Target, the RNA polymerase subunit sigma-70 from Actinomycetes (possibly a single domain of it): MESEKVLTAPELTALYDEYKAALLDIELAETLRESGNKDAATWEANSEQRMADAVSDIDALEINAFLASTMIADRYAIIGRLRSQERPVPWSKIGEILGMSKQAAQQWYGTYNLRPRTQNPTRHE

Starting design, a 64-residue minibinder: MSIEEILGLTRWDISQERKAANAGDQKEVNRIFRRIMLFLAPVGPIPEAIALLREAERIYEMAS

Backbone model:
């Protein structure tokens, strides 16, 4: 069990989701304590164990950065498909969906391949 | 925990944020506001969650 593995996107998503769930449970336990709920101590103990079993904050950031980059790569591909249709979707519509001007959307798309890419995180074993 | 339970705790936190803001306790306002954002993230953009976030933001901005 000493090999370094390259994790798949579904595996990274699962690790990140568990980290977020653990963090949420910690904060829920805190709110239960502050509000005087009698179950707070049980929630706190369970959430602390869940957090201890989750990836670290720094690992979570690395996974987050990678997943965000995959979503952005998907965005680039989707825009490419919309622009390659027999009747291309107008840049004004694409900009509206992205929350930016049509000029900004065109520039974003045209410069995408010039930006650095996030490396896939590796699982430490 | 269900969405309804999370929204209930969020409503409680908003009342606590307001109390902290009225007391001038900016550190407590910041702590509670961050927690409200964390609670609402998994709920998504349903009308009540949007309304709760806007109220939490209003309190935060008035306190700042």
């Amino acid at each position: 069990m000493e090999s370094e593995k390259v994790l798949t996107a579904p595996e990274l998503t699962a690790l990140y989701d568990e980290y977020k769930a653990a963090l949420l449970d910690i904060e829920l336990a805190e709110t239960l304590r502050e509000s005087g709920n009698k179950d707070a101590a049980t929630w706190e103990a369970n959430s602390e164990q869940r957090m201890a079993d989750a990836v670290s904050d720094i690992d979570a950031l690395e996974i987050n950065a990678f997943l965000a980059s995959t979503m952005i790569a998907d965005r680039y591909a989707i825009i490419g498909r919309l622009r390659s249709q027999e009747r291309p979707v107008p840049w004004s519509k694409i900009g509206e969906i992205l929350g930016m001007s049509k000029q900004a959307a065109q520039q974003w798309y045209g410069t995408y391949n010039l930006r650095p890419r996030t490396q896939n995180p590796t699982r430490h074993e | 925990m269900s969405i309804e339970e999370i929204l209930g705790l969020t409503r409680w936190d908003i009342s606590q944020e307001r109390k902290a803001a009225n007391a001038g306790d900016q550190k407590e306002v910041n702590r509670i506001f961050r927690r409200i954002m964390l609670f609402l993230a998994p709920v998504g953009p349903i009308p009540e969650a949007i309304a709760l976030l806007r109220e939490a933001e209003r309190i935060y901005e008035m306190a700042s």

The site is a helical surface of the target, where a hydrophobic patch of Leu23, Leu24, Leu28, Leu32 and Trp43 adjoins Thr31, Ser35 and an acidic row of Glu27, Glu30 and Glu34. The binder meets it with its N-terminus and its first two helices. All structures and outcomes here are computed predictions, and none has been checked by experiment.

Trial 1 mutates the binder's leucine 9 to asparagine, arginine 31 to leucine and arginine 35 to tyrosine; predicted binding is greatly diminished. In the starting design, Leu9 rests against the target's Thr31 and Leu32, and both arginines form salt bridges with its Glu30 and Glu34. The variant cannot be placed reliably on the target. It gives up hydrophobic surface and positive charge together, so no single swap can be blamed.

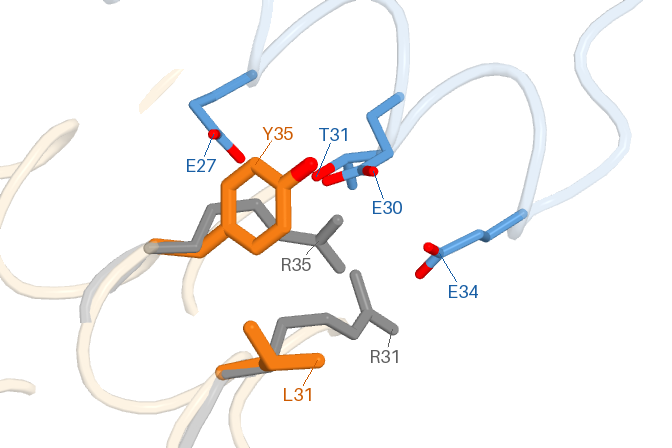
Arginine 35 to tyrosine and arginine 31 to leucine, overlaid on the earlier pose, with old side chains gray, new ones orange and the target's Glu27, Glu30, Thr31 and Glu34 blue. These views use one predicted model apiece and draw its polar contacts as dashes; the description keeps to bonds found in a majority of the models.

Trial 2 swaps leucine 9 to arginine, arginine 31 to leucine and phenylalanine 39 to tyrosine on the binder: modelled binding is far down against the starting design. Phe39 ordinarily lies against the target's Leu24, Glu27, Leu28 and Thr31. Putting polar groups at two hydrophobic contacts while removing the charge of Arg31 could all contribute, but there is no dependable structure to inspect.

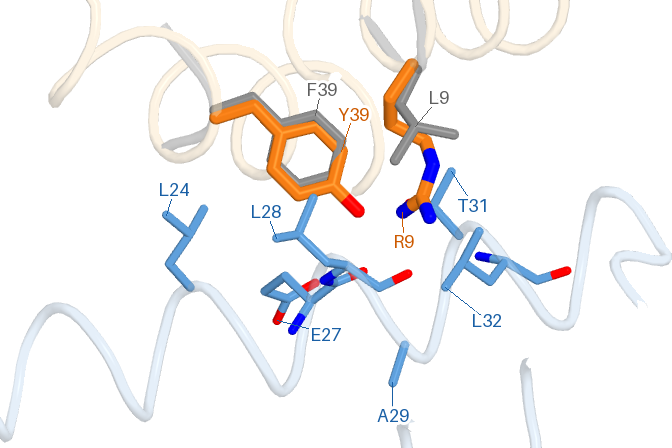
Phenylalanine 39 to tyrosine and leucine 9 to arginine, overlaid on the earlier pose near the target's Leu24, Glu27, Leu28, Thr31 and Leu32.

Trial 3 evaluates aspartate 13 to glutamate, arginine 31 to methionine and phenylalanine 39 to isoleucine. This binder is predicted to bind much more weakly than the starting design, and its position on the target is uncertain. Asp13 starts near the like charge of the target's Glu34. Glutamate keeps that charge, while the other swaps remove a complementary charge and an aromatic ring.

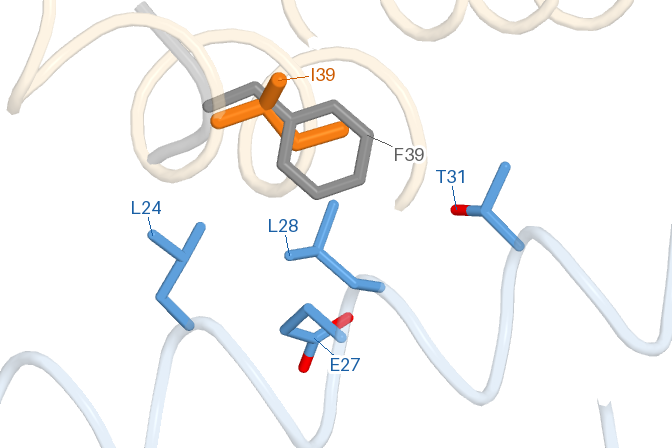
Phenylalanine 39 to isoleucine, superimposed on the earlier pose with the target's Leu24, Glu27, Leu28 and Thr31.

When it comes to arginine 31 to isoleucine alone, in trial 4, computed binding gets much worse. Isoleucine cannot replace the salt bridges from binder helix 2 to the target's Glu30 and Glu34, and no clear binding mode emerges. A long, positive side chain appears to matter here, and its loss may be enough to account for the preceding trials.

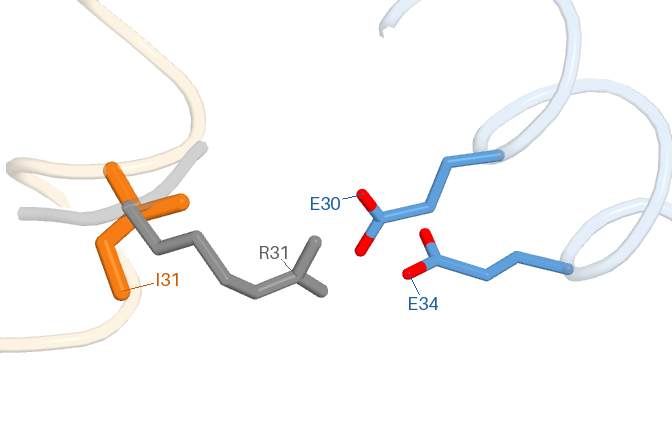
Arginine 31 to isoleucine, with the target's Glu30 and Glu34.

After phenylalanine 39 to tyrosine, in trial 5, the predicted affinity is lower. The swap adds only a hydroxyl to the ring that sits against the target's Leu24 and Leu28. Burying a polar group among leucines may be costly, or there may be no room for it; the modelled complex is too uncertain to say which.

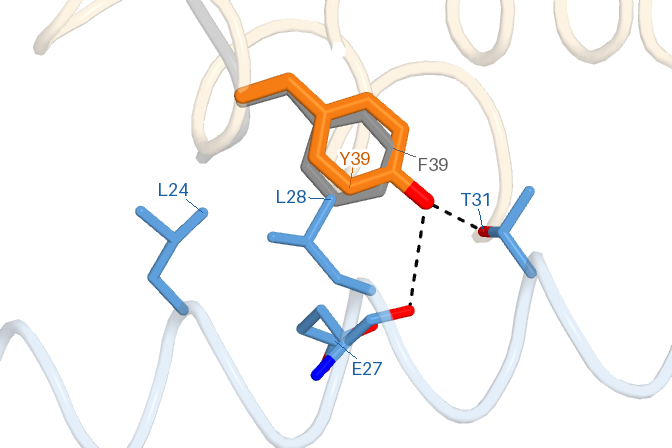
Phenylalanine 39 to tyrosine, with the target's Leu24, Glu27, Leu28 and Thr31.

Trial 6 mutates tryptophan 12 to asparagine; expected binding is sharply diminished. From binder helix 1, Trp12 covers the target's Thr31, Glu34 and Ser35, whereas the variant finds no convincing placement. A small polar amide probably cannot stand in for the broad, flat face of the indole.

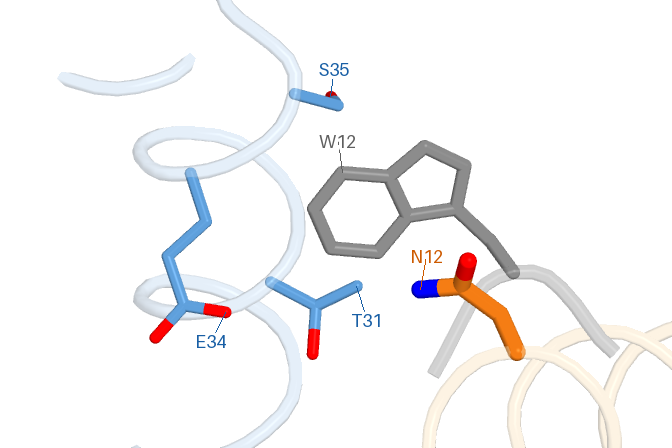
Tryptophan 12 to asparagine, with the target's Thr31, Glu34 and Ser35.

Trial 7 swaps leucine 38 to proline on the binder: predicted binding is well down, far below the starting design. Leu38 contacts the target's Leu23, Leu24 and Glu27. Proline has less reach and lacks the backbone NH that a helix uses for hydrogen bonding, so it may also distort helix 2, though no trustworthy complex is available to show this.

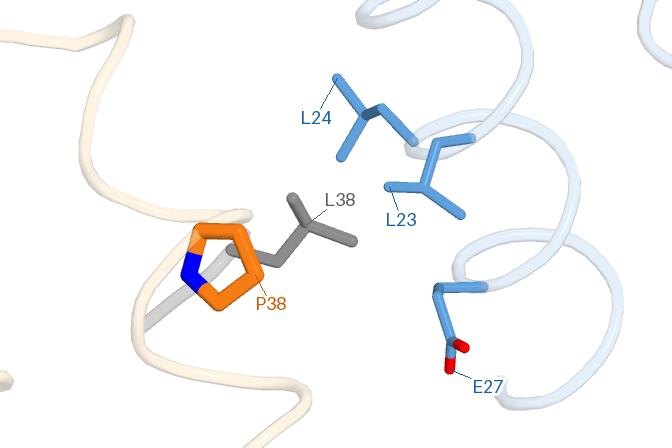
Leucine 38 to proline, overlaid on the earlier pose beside the target's Leu23, Leu24 and Glu27.

Trial 8 evaluates leucine 9 to glutamine, arginine 35 to glutamine and phenylalanine 39 to tyrosine. This binder is expected to bind far more weakly than the starting design, and its contacts are unresolved. Besides forming salt bridges, Arg35 lies along the target's Glu27 and Thr31 and hydrogen-bonds to the latter. The drop exceeds that for Tyr39 alone, suggesting that Leu9, Arg35 or both contribute.

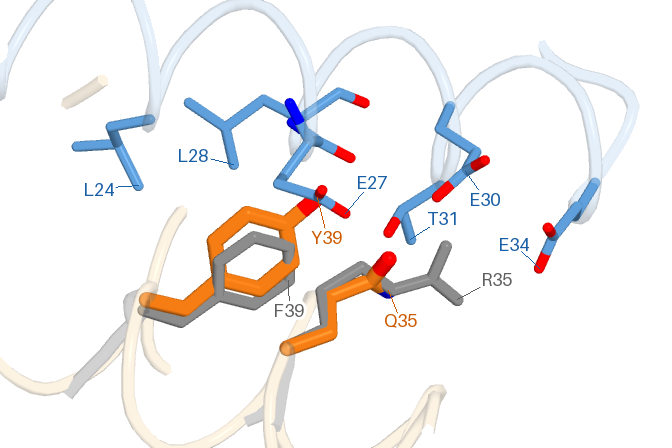
Arginine 35 to glutamine and phenylalanine 39 to tyrosine, overlaid on the earlier pose with the target's Leu24, Glu27, Leu28, Glu30, Thr31 and Glu34.

With aspartate 13 to serine, arginine 31 to histidine and arginine 35 to serine, in trial 9, modelled binding gets much worse. No reliable arrangement with the target remains. Histidine is mostly neutral and serine is short and uncharged, so the target's acidic row loses its partners, and removing the binder's negative charge at position 13 evidently does not compensate.

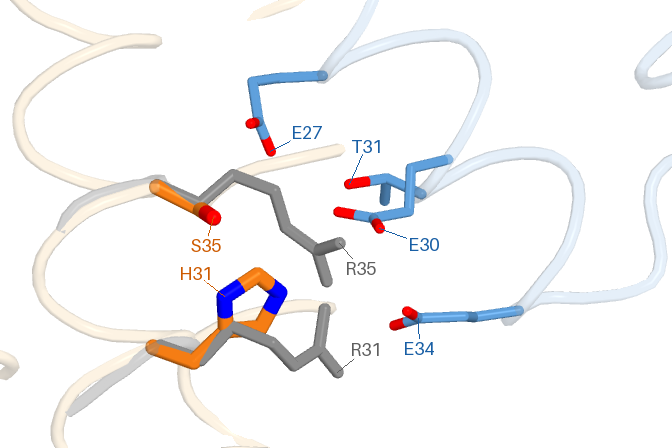
Arginine 35 to serine and arginine 31 to histidine, superimposed on the earlier pose with the target's Glu27, Glu30, Thr31 and Glu34.

After leucine 38 to methionine, in trial 10, the predicted affinity is higher. Met38 keeps contact with the target's Leu23 and Glu27 but not Leu24, so the contacts alone do not explain the gain. Methionine is hydrophobic and, unlike proline, suits a helix, and its unbranched chain may settle more easily than leucine. This becomes the best design so far, and Met38 is carried forward.

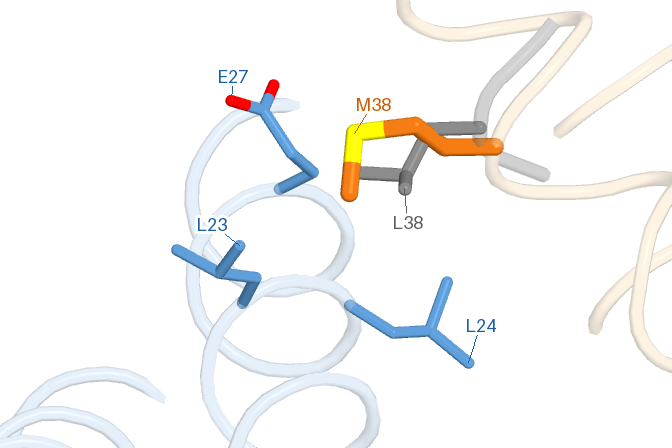
Leucine 38 to methionine, with the target's Leu23, Leu24 and Glu27.

Trial 11 mutates tryptophan 12 to phenylalanine; computed binding is diminished relative to the best design so far. Phe12 still reaches the target's Thr31, Glu34 and Ser35, but its smaller ring probably covers them less fully. The binder's Asp13 is also back near the target's Glu34, which may add repulsion.

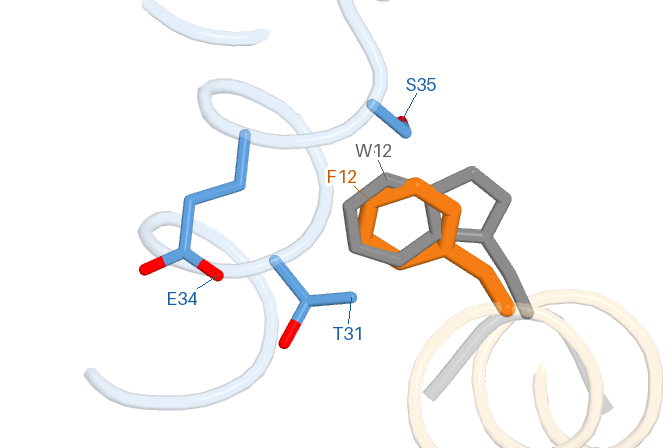
Tryptophan 12 to phenylalanine, with the target's Thr31, Glu34 and Ser35.

Trial 12 swaps lysine 27 to glutamate, asparagine 30 to aspartate and leucine 53 to glutamate on the binder: predicted binding is down. These positions, in helices 2 and 3, make no consistent contact with the target before or after. Met38 regains the target's Leu24, which does not explain a loss. Each swap makes the binder more negative, so longer-range repulsion from the acidic site is one possibility.

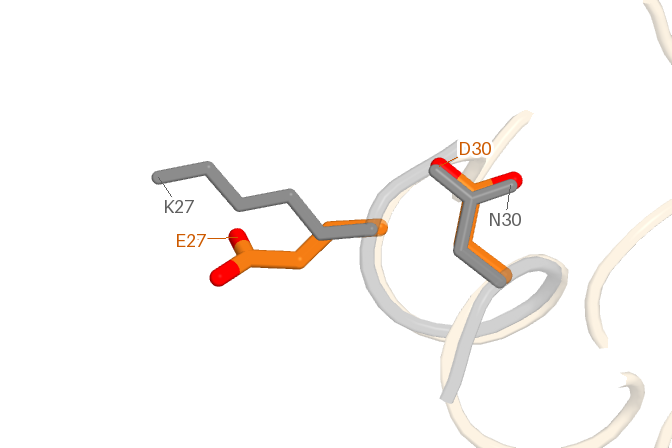
Lysine 27 to glutamate and asparagine 30 to aspartate on the binder, with no target residue near enough to draw.

Trial 13 evaluates glutamate 28 to serine. This binder is predicted to bind about as strongly as the best design so far. The swap removes a helix 2 charge near the target's Glu34, and the serine makes no lasting contact. Elsewhere, Asp13 settles against the target's Thr31 and Arg35 against its Glu30. These shifts bring no clear benefit, and the swap is not kept.

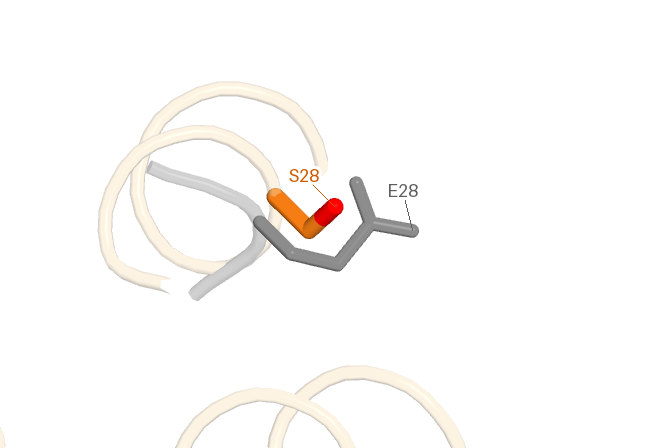
Glutamate 28 to serine on the binder, with no target residue within drawing range.

When it comes to methionine 1 to glycine, in trial 14, expected binding gets worse. From the binder's N-terminal loop, Met1 touches the target's Leu28 and Trp43. Glycine has no side chain and loses those contacts, which suggests that even this terminal residue supplies useful hydrophobic packing.

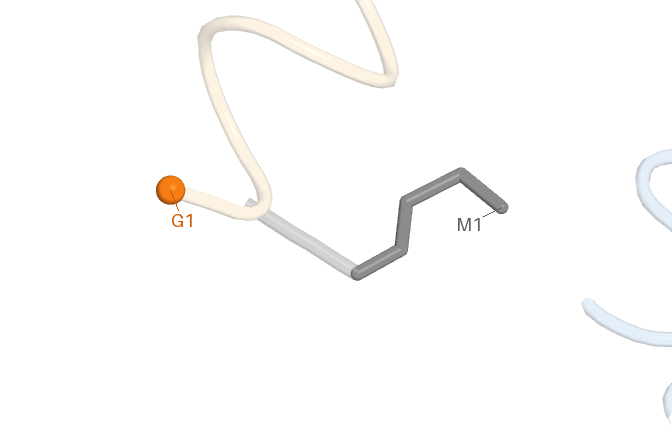
Methionine 1 to glycine, with the old binder overlaid on the new pose and no target residue near enough to draw.

After phenylalanine 39 to isoleucine alone, in trial 15, the modelled affinity is lower. Ile39 holds on to the target's Glu27 and Leu28 but loses Leu24 and Thr31. The binder's Pro42, Asp13 and Arg35 pick up packing against the target's Leu24, Thr31 and Glu30 respectively, apparently without making up the difference. Taken with the tyrosine result, this points to a need for a large, wholly nonpolar ring.

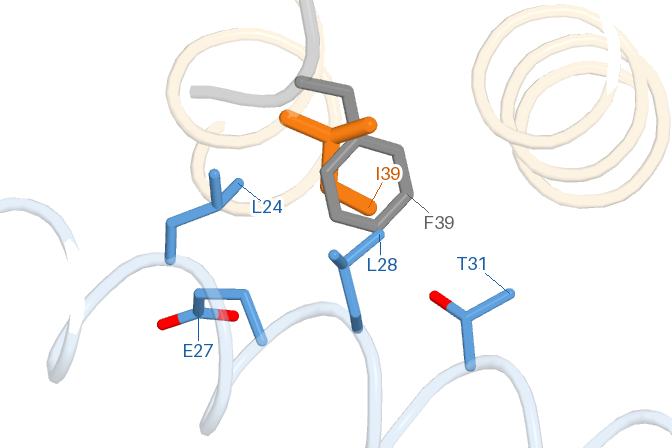
Phenylalanine 39 to isoleucine, with the target's Leu24, Glu27, Leu28 and Thr31.

Trial 16 mutates methionine 1 to alanine; predicted binding is diminished. Ala1 only grazes the target's Leu28 and no longer reaches Trp43. As with glycine, the likely cause is too little side chain to span this end of the hydrophobic patch.

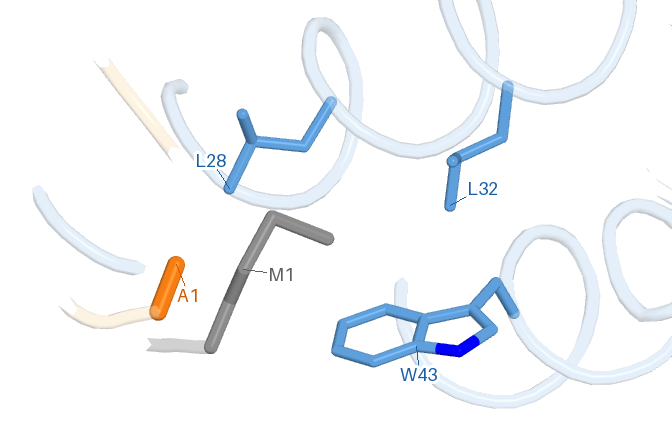
Methionine 1 to alanine, with the target's Leu28, Leu32 and Trp43.

Trial 17 swaps tryptophan 12 to asparagine, now on the binder carrying Met38: computed binding is far down against the best design so far. With the ring gone from the target's Thr31, Glu34 and Ser35, the complex is again poorly defined. The gain in helix 2 does not seem to make Trp12 dispensable.

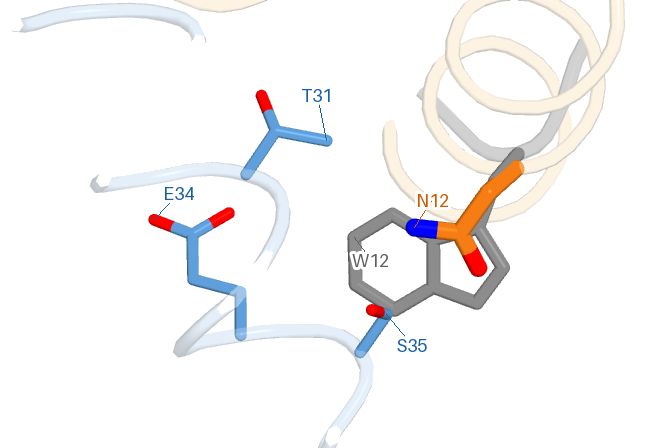
Tryptophan 12 to asparagine, beside the target's Thr31, Glu34 and Ser35.

Trial 18 evaluates aspartate 13 to asparagine. This binder is predicted to bind more strongly than the best design so far. In the Met38 design, Asp13 hydrogen-bonds to the target's Thr31. Asn13 keeps that bond without the negative charge, which probably suits the acidic surroundings. The arginines also shift: Arg35 gains a salt bridge to the target's Glu27 and stops packing against Thr31, while Arg31 loses its bridge to Glu30. Asn13 is carried forward with Met38.

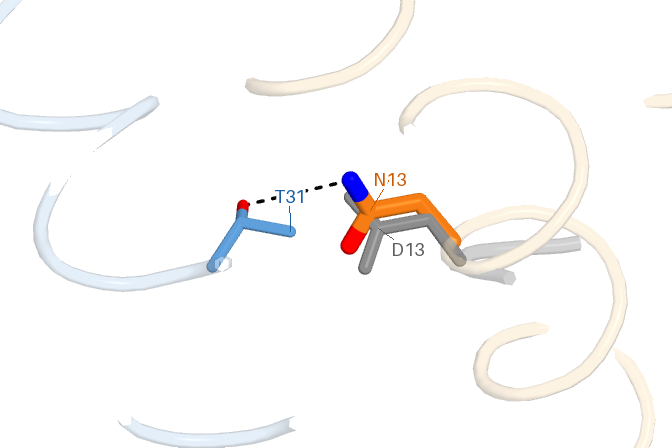
Aspartate 13 to asparagine, with the target's Thr31.

With alanine 41 to glutamate, leucine 53 to glutamate and glutamate 61 to arginine, in trial 19, predicted binding gets better. Where Ala41 has no stable contact, Glu41 reaches from helix 2 to form a salt bridge with the target's Lys20. Positions 53 and 61 in helix 3 stay out of the interface, and Arg35 loses its packing against the target's Glu27 while keeping the charge pair. The new bridge is a plausible cause, but no variant isolates it. All three swaps are kept.

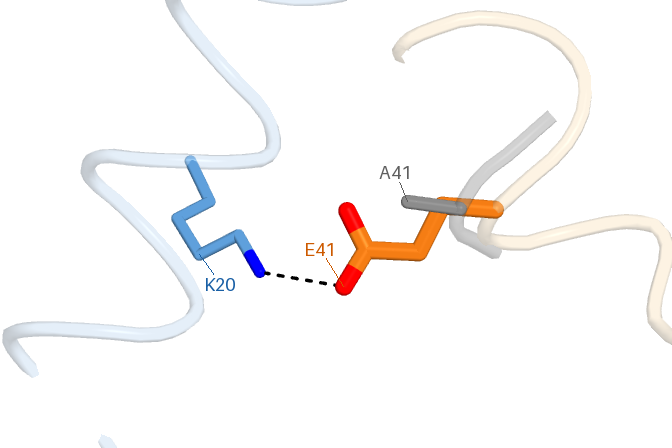
Alanine 41 to glutamate, with the target's Lys20.

The best design overall is that of trial 19, carrying Asn13, Met38, Glu41, Glu53 and Arg61. It is predicted to bind far better than the starting design, and its interface is modelled with confidence.

Final design: MSIEEILGLTRWNISQERKAANAGDQKEVNRIFRRIMMFLEPVGPIPEAIALEREAERIYRMAS

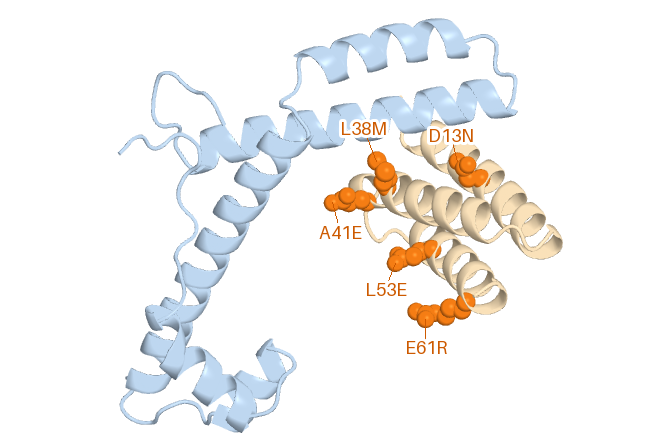
The whole final complex, with the target pale blue, the binder pale orange and the side chains that differ from the start as orange spheres.

The predictions favor a binder that covers the target's hydrophobic patch and answers its glutamates with positive charge. For packing, they prefer tryptophan at binder position 12, over the target's Thr31, Glu34 and Ser35, and phenylalanine at 39, against Leu24, Glu27, Leu28 and Thr31. Long, flexible methionines suit position 1, by the target's Leu28 and Trp43, and position 38, which meets Leu23, Leu24 and Glu27 in the final complex. The binder's Arg31 and Arg35 pair with the acidic row, and Leu9 adds hydrophobic contact, although Leu9 and Arg35 are only ever changed alongside other residues. Neutral asparagine is favored over aspartate at 13 for the hydrogen bond to the target's Thr31, and glutamate at 41 may help by pairing with its Lys20.

The predictions argue against removing the arginines, shrinking the side chains at 1 or 12, putting tyrosine or isoleucine at 39, or placing proline at 38. Adding several negative charges with no partner on the target also appears unfavorable, even outside the interface.